# Editing a minibinder against UDP-glucose 4-epimerase

The binder covers a broad, loop-rich surface of UDP-glucose 4-epimerase from Burkholderiaceae. Glycines, prolines, aromatic rings and charged side chains all lie within this patch, and the 71-residue minibinder reaches across it with helices and a connecting loop.

Target sequence: MADQIREGIAANTRSALLLGGNGFLGRHLARALTQRGVSVRIYDRGSHDDAEAGYAYFRGDFAAGERLAEALEGVDIVYHLISTTLPSTPHTHALFDVESNVCGTLRLLDQMRAAGVNRIVFTSSGGTVYGNPRTVPVPEDHQLQPLCSYGVTKVAIEGYLRLHASLGGLNAAVLRVANPYGPGKARIGVQGFIPTLFAKIAAEAPVEIWGNGSVVRDYLYVEDAVDAMLEAASWTGFRLYNVGSGVGHSLLDVVRTVERVTERAANIIYEPGRSFDVQEIYLDIGRITSETAWRPRVSLDAGCRRFWAAMK

Starting binder sequence: MTKEELEEQLYELQFIFESSGDSDYSEEEIMEALKEAVEEIKKSGNKEIIKELKSQAKQYGKTELLELLES

Backbone model:
Amino acid sequence: MADQIREGIAANTRSALLLGGNGFLGRHLARALTQRGVSVRIYDRGSHDDAEAGYAYFRGDFAAGERLAEALEGVDIVYHLISTTLPSTPHTHALFDVESNVCGTLRLLDQMRAAGVNRIVFTSSGGTVYGNPRTVPVPEDHQLQPLCSYGVTKVAIEGYLRLHASLGGLNAAVLRVANPYGPGKARIGVQGFIPTLFAKIAAEAPVEIWGNGSVVRDYLYVEDAVDAMLEAASWTGFRLYNVGSGVGHSLLDVVRTVERVTERAANIIYEPGRSFDVQEIYLDIGRITSETAWRPRVSLDAGCRRFWAAMK
Amino acid sequence: MTKEELEEQLYELQFIFESSGDSDYSEEEIMEALKEAVEEIKKSGNKEIIKELKSQAKQYGKTELLELLES
């Protein structure tokens, strides 16, 4: 069944444009698409010093729309993975975030229409768009109350994608992705708890936990996230799904899992301080698993075992 | 920067630190933004927020941010 879904995507899609394709998710997606015979184009602002062979690269500023029309020529699908800016100052952060992400996406949609490209998959954030959820697991119809500029721009983009799809002529998939993890190169300053924990244990260094380690998140193995993006290429109309493991794990649950996987004890140092504003969030995946063939296949234990094996 | 603005920025950084999300920005652009943000945080004089941010940077492996905070 899974192989037939992947074969179906190869038959339907010949050329893909990955916005932000040189990042963590983008690299995994690009490899998976290439393995299925899809021609991959990478659009990214960054240096090509660590670029992988086998892709056409378009270096450009997404906010300015640089070379975007050129990058869209002959493309069957757009994967919109550009998702994050780091704050520089309070007064400029939100403005840059809106200009780069929201206005950039509106310009993208205009350019897609002009190029005859009618299919987009957007990575939104299951960890931020809901704010502090009232229930877990969090269903897609939960109120949207983002608590930061990053989440606000994701919600705004979701709204414009829904609007454009409802007006006809656009197939738009919105994936509210949990916390993806897995082996691979991450950009500086964008590492999660799991990679850090493995590095600390391998180095026999202390593992520092702010608070008591009871914070609960949804950790999704990167291959499962990519599989959802691949399946989304065949969807029609507007589709919006949580994409997660559907299981919550505390930081301490993660530590215990990694200890079991590595057969090494973590030297935990607790740092007292404020609790997180969002104590617990993990996603209800009932919609995607009932409406599509997608399901998460890699448990935290299995994903951590794969991560550890890749480090050796 | 006000206390409320610093707490909002800390909250946003917590989400970024927890995620493995992709960014359109180069490593150099990210480092410049971090340096600018850290300079504003340090100017606030709020030692508790600086301590909390150091602890989070350690937890999520944000080595370059930690170096800026400690410099």
């Amino acid at each position: 069944m899974a192989d037939q879904i992947r074969e179906g995507i190869a038959a339907n899609t010949r050329s893909a444009l990955l916005l932000g394709g040189n990042g963590f998710l983008g690299r995994h997606l690009a490899r998976a698409l290439t393995q299925r015979g899809v021609s991959v184009r990478i659009y990214d602002r960054g240096s090509h010093d660590d670029a992988e062979a086998g892709y056409a690269y378009f270096r450009g500023d997404f906010a300015a729309g640089e070379r975007l029309a050129e990058a869209l020529e002959g493309v069957d699908i757009v994967y919109h993975l550009i998702s994050t800016t780091l704050p520089s100052t309070p007064h400029t952060h939100a403005l840059f975030d809106v200009e780069s992400n929201v206005c950039g996406t509106l310009r993208l949609l205009d350019q897609m229409r002009a190029a005859g490209v009618n299919r987009i998959v957007f990575t939104s954030s299951g960890g931020t768009v809901y704010g502090n959820p009232r229930t877990v697991p969090v269903p897609e119809d939960h109120q949207l109350q983002p608590l930061c500029s990053y989440g606000v721009t994701k919600v705004a983009i979701e709204g414009y994608l829904r609007l454009h799809a409802s007006l006809g002529g656009l197939n738009a998939a919105v994936l509210r992705v949990a916390n993806p993890y897995g082996p691979g190169k991450a950009r500086i300053g964008v590492q999660g708890f799991i990679p850090t924990l493995f590095a600390k244990i391998a180095a026999e260094a202390p593992v520092e936990i702010w608070g008591n380690g009871s914070v609960v998140r949804d950790y999704l193995y990167v291959e499962d996230a990519v599989d959802a993006m691949l399946e989304a290429a065949s969807w029609t109309g507007f589709r919006l799904y949580n994409v997660g493991s559907g299981v919550g794990h505390s930081l301490l649950d993660v530590v215990r899992t990694v200890e079991r996987v590595t057969e090494r004890a973590a030297n935990i140092i607790y740092e007292p301080g404020r609790s997180f504003d969002v104590q617990e969030i993990y996603l209800d995946i009932g919609r995607i698993t009932s409406e599509t063939a997608w399901r998460p296949r890699v448990s935290l234990d299995a994903g951590c075992r794969r991560f550890w094996a890749a480090m050796k | 920067m006000t206390k409320e603005e610093l707490e909002e920025q800390l909250y946003e950084l917590q989400f970024i630190f927890e995620s493995s999300g992709d960014s359109d920005y180069s490593e150099e652009e990210i480092m410049e933004a971090l340096k600018e943000a850290v300079e504003e945080i340090k100017k606030s004089g709020n030692k508790e927020i600086i301590k909390e941010l150091k602890s989070q940077a350690k937890q999520y492996g944000k080595t370059e941010l930690l170096e800026l905070l400690e410099s």

All structures here, and the interface effects judged from them, are computed rather than measured. Each step edits the working design, meaning the best binder so far.

Step 1. Q: What does Q14E+E27D do to the starting binder? A: The pair is predicted to boost binding. In binder helix 2, E27 rests against target I188; the shorter D27 keeps that contact and adds a salt bridge to target R187. Position 14, in helix 1, goes from grazing the target to having no steady partner. Elsewhere, binder Y25 and Y60 gain hydrogen bonds to the target backbone, while binder E18 loses a salt bridge. The new charge pair may explain the gain, though neither edit is tested alone. Both carry forward.

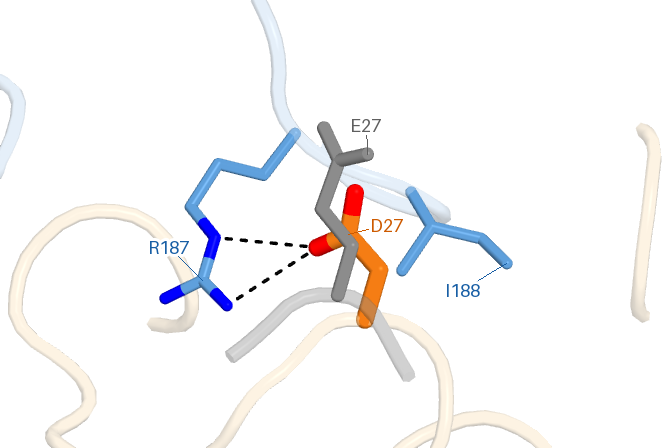
Binder edit E27D beside target R187 and I188, with the old side chain gray, the new one orange and target residues blue. Dashes in these pictures mark polar contacts in a single prediction; the discussion ignores those that don't recur across predictions.

Step 2. Q: How does the working design respond to E18K+S26G? A: Binding is predicted to diminish sharply. Binder E18, in helix 1, and S26, in the following loop, only brush the target, yet the variant cannot be placed reliably. Charge reversal or glycine's flexibility could be responsible, but the contacts do not explain it. Neither edit is kept.

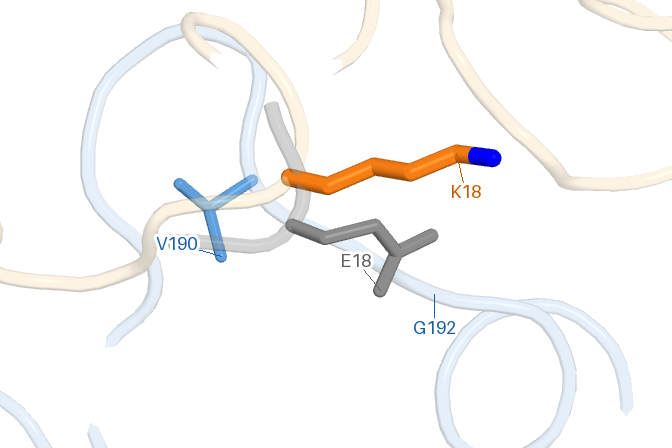
E18K near target V190 and G192, with the variant laid onto the earlier design's pose.

Step 3. Q: What about two aromatic replacements, E12F+E64W? A: Together they are predicted to be very harmful. Binder E12, in helix 1, touches target C148 and hydrogen-bonds to the backbone of target S149. Binder E64, in helix 4, does likewise with target I188 and G189. Neither ring can accept hydrogen bonds as a carboxylate does, which may be why no dependable binding arrangement emerges. Both glutamates stay.

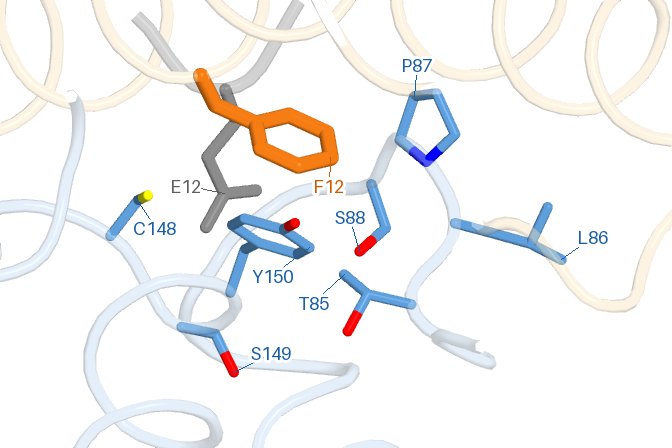
E12F among target residues including L86, P87, C148, S149 and Y150.

Step 4. Q: What comes of D24Y+A57L? A: This pair is predicted to be helpful. In the binder loop, D24 sits near another negative charge, target D61. Y24 hydrogen-bonds to that aspartate instead and lies against target R45, F62 and T84. Binder position 57, in helix 3, has no steady target contact before or after. Trading repulsion for a hydrogen bond and ring packing is a plausible cause, although the leucine could contribute through the fold. Both edits join the working design.

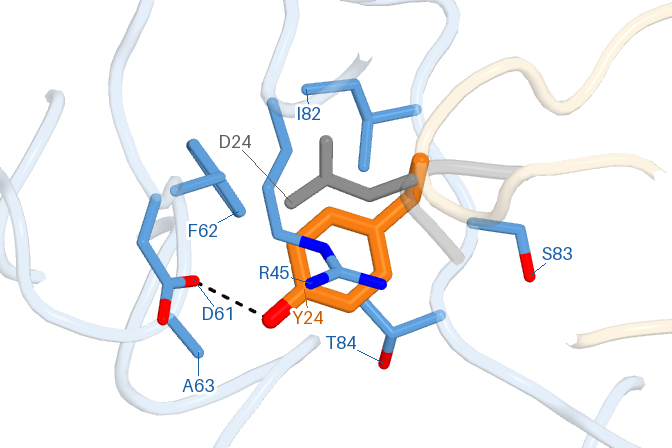
D24Y with target R45, D61, F62, I82 and T84.

Step 5. Q: How does Y60T, in helix 3, fare? A: It is predicted to diminish binding. Binder Y60 lies against target G192 and F193, whereas T60 makes only a hydrogen bond from its backbone to target T196. Threonine seems too small to cover the same surface, and new hydrogen bonds elsewhere do not compensate. Tyrosine remains.

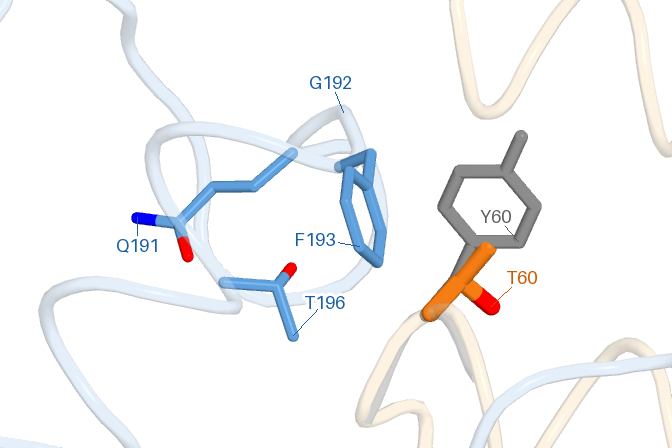
Y60T beside target Q191, G192, F193 and T196.

Step 6. Q: What happens when E52D shortens an acidic side chain in helix 3? A: The edit is predicted to boost binding. Binder E52 already touches target W210 and F276. D52 preserves both contacts and adds hydrogen bonds to target W210 and the backbone of target R274. One fewer methylene apparently positions the residue better for these polar partners. D52 carries forward.

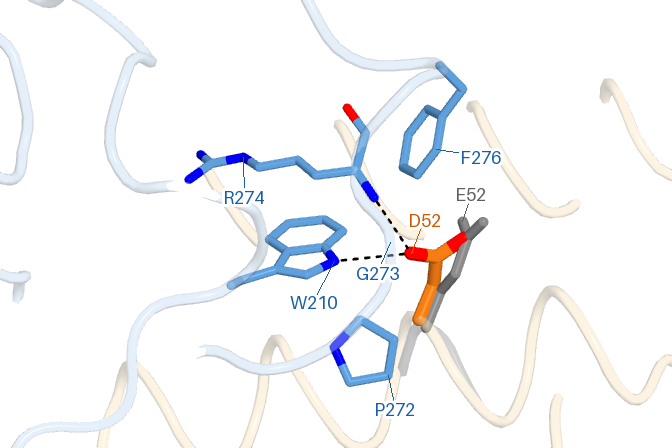
E52D with target W210, R274 and F276.

Step 7. Q: And when Q9N shortens an amide side chain in helix 1? A: That is predicted to be harmful. Binder Q9 skims target S88 and T89, and N9 skims target S88 and P90. Binder A37 even gains a contact with target P87, so the contacts offer no clear explanation. The working design keeps Q9.

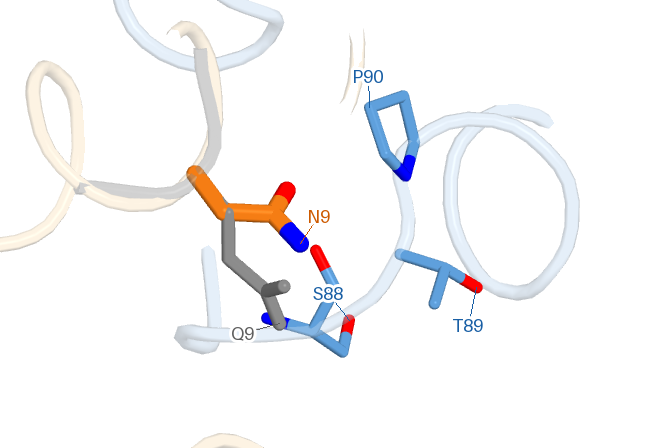
Q9N near target S88, T89 and P90.

Step 8. Q: What does S23T do in the binder loop? A: It is predicted to diminish binding greatly. Binder S23 nestles against target G20 and N22, its backbone hydrogen-bonded to target H48. T23 loses all of this and only grazes target L81 and S83. Farther off, binder D52 loses its hydrogen bonds to target W210 and R274. The site probably lacks room for the extra methyl group, forcing the binder to shift. Serine stays.

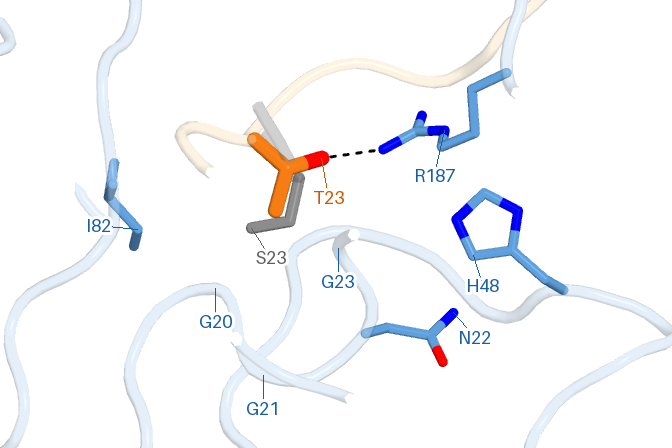
S23T among target residues including G20, N22 and H48.

Step 9. Q: How do those two edits behave together, as Q9N+S23T? A: The combination is predicted to be very harmful. No trustworthy placement is found, so the new contacts cannot be read. Each edit is unfavorable alone, and the larger effect of S23T suggests that disturbing the fit against target G20 and N22 is the main problem. Both are dropped.

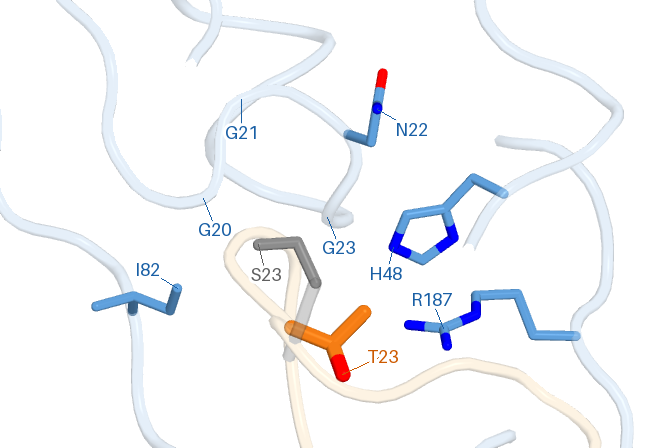
S23T near target G20, N22 and H48, with the variant laid onto the earlier design's pose.

Step 10. Q: What is the effect of E12M+Y24D? A: Binding is predicted to diminish. In helix 1, binder M12 keeps the glutamate's contact with target C148 and also reaches target T85 and Y150. In the loop, however, binder D24 gives up target F62 and T84 and again puts a negative charge near target D61. This fits the reading of step 4, though the methionine's own effect is unknown. The working design is unchanged.

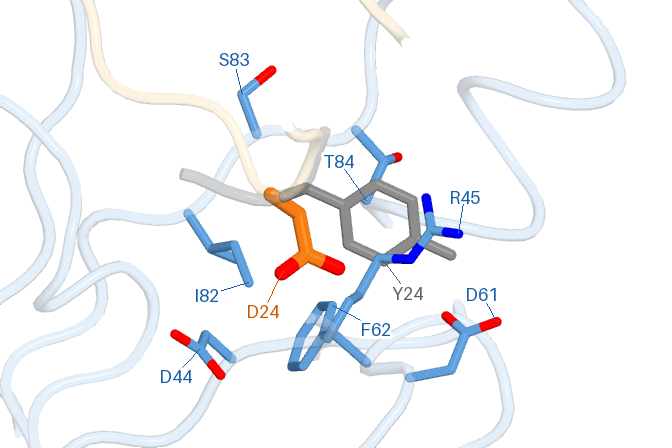
Y24D with target R45, D61, F62, I82 and T84.

Step 11. Q: Where does D52S+K58R, both in helix 3, lead? A: The pair is predicted to be harmful. Binder R58 preserves the lysine's salt bridge to target E271 and its contact with target E208. Binder S52 merely touches target R274, lacking the aspartate's hydrogen bonds and its packing against target W210 and F276. The larger contact change points to position 52, without isolating it. Neither edit is adopted.

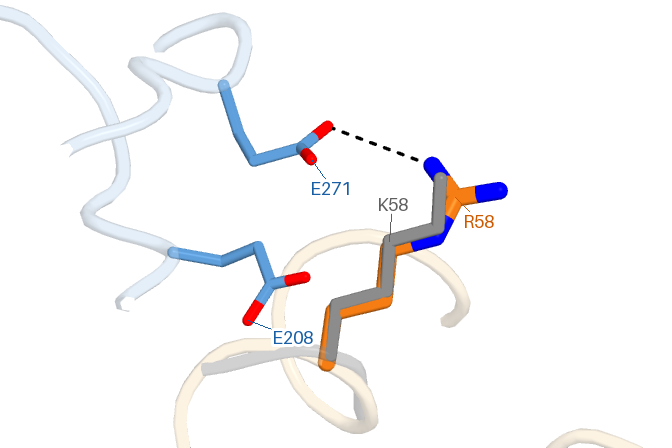
K58R beside target E208 and E271.

Step 12. Q: What follows when Y25H swaps one ring for another? A: The swap is predicted to diminish binding severely. In the binder loop, Y25 lies against target T84 and L86, hydrogen-bonds to the backbone of that threonine, and uses its own backbone to bond with target R187. With histidine, the binder has no convincing position on the target. The smaller, more polar ring probably cannot match tyrosine's reach and packing. Y25 is retained.

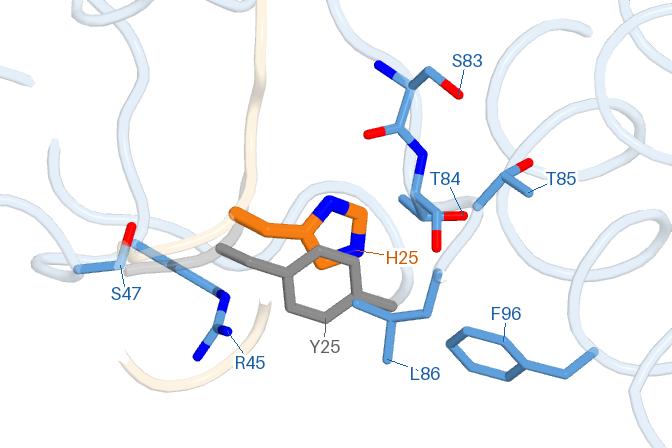
Y25H near target T84, L86 and F96, with the variant laid onto the earlier design's pose.

Step 13. Q: How does L10F+S23H turn out? A: It is predicted to be very harmful. Binder L10, in helix 1, touches target F276, while binder S23 sits against target G20 and N22. Enlarging both leaves the binding arrangement uncertain. Crowding at position 23 would agree with step 8, but the phenylalanine may also play a part. Both edits are set aside.

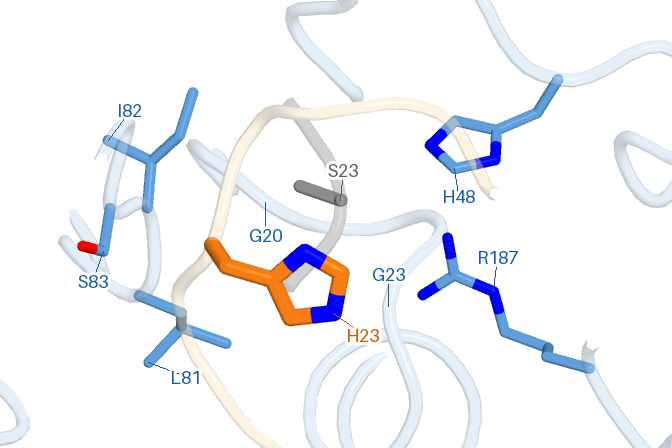
S23H near target G20, G23 and H48, with the variant laid onto the earlier design's pose.

Step 14. Q: What about L13M+S23L? A: Binding is again predicted to diminish greatly. In helix 1, binder M13 contacts target P87 just as leucine does. Binder L23, though, leaves the serine's site and only brushes target S83 and R187, while binder D52 and K58 lose hydrogen bonds. Threonine, histidine and leucine differ chemically but are all larger than serine, which suggests a size limit. Neither edit carries forward.

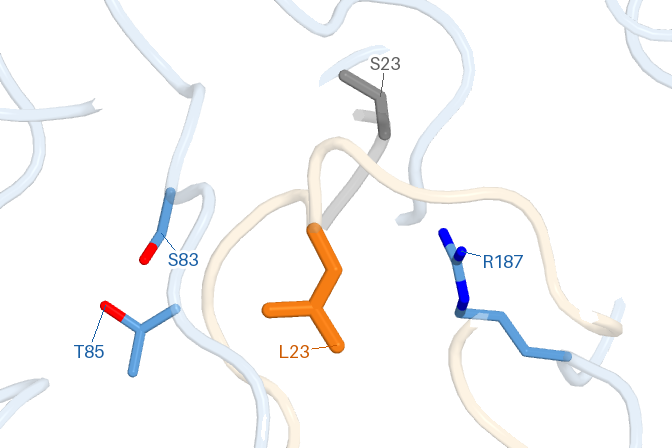
S23L near target S83, T85 and R187, with the old binder laid onto the new pose.

Step 15. Q: What does Y11R change in helix 1? A: This edit is predicted to be harmful. Binder Y11 spreads across target L147, C148 and V278 and hydrogen-bonds to the backbone of target G127. R11 engages only target L147, through packing and a bond to its backbone. A flexible, charged chain seems less suited to this largely nonpolar patch, and tyrosine stays.

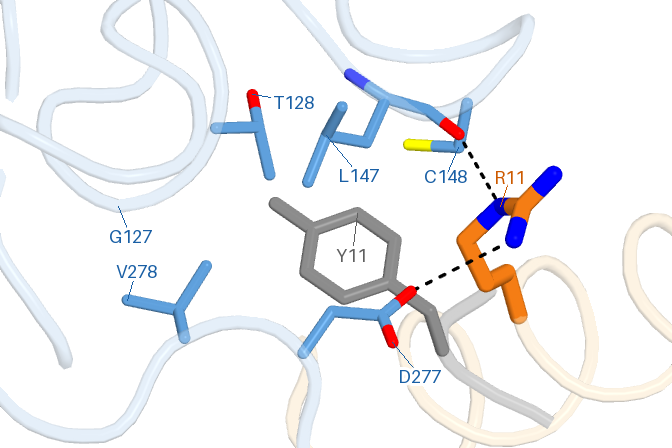
Y11R with target G127, L147, C148 and V278.

Step 16. Q: How does Y11F, which removes just the hydroxyl, compare with the working design? A: It too is predicted to diminish binding. Binder F11 still touches target L147 and C148, but loses target V278 and the hydrogen bond to target G127. Together with the arginine result, this suggests that the site favors a ring and a well-placed hydroxyl in one side chain. Y11 is kept.

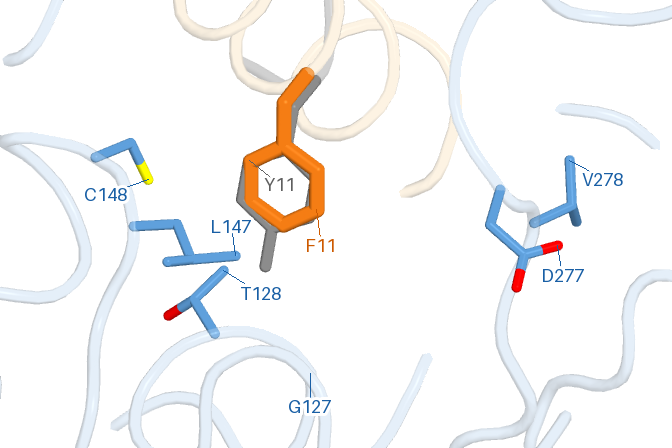
Y11F with target G127, L147, C148 and V278.

The best design overall comes from step 6 and carries Q14E+D24Y+E27D+E52D+A57L. Its interface is confidently modelled, and these edits together are predicted to boost binding greatly over the start.

Final binder sequence: MTKEELEEQLYELEFIFESSGDSYYSDEEIMEALKEAVEEIKKSGNKEIIKDLKSQLKQYGKTELLELLES

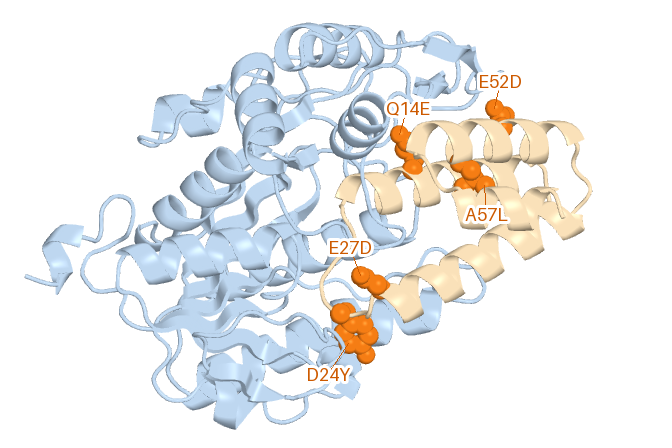
The whole final complex, with the target pale blue, the binder pale orange and side chains that differ from the start as orange spheres.

In the binder loop, the predictions favor a small serine at position 23, against target G20 and N22, followed by two tyrosines: one to hydrogen-bond with target D61, the other to cover target T84 and L86. Nearby, an aspartate at binder position 27 pairs with target R187. The support for binder Y24 and D27 comes only from paired edits.

On the binder's helices, they favor tyrosine at 11 for both packing and a hydrogen bond, aspartate at 52 beside target W210, and a large ring at 60 against target G192 and F193.

The predictions argue against extra bulk at binder position 23, histidine at 25, replacing the tyrosines at 11 or 60, and probably a negative charge facing target D61. Across this surface, they favor side chains that fit closely and place their polar groups within reach of a partner, often the target's own backbone.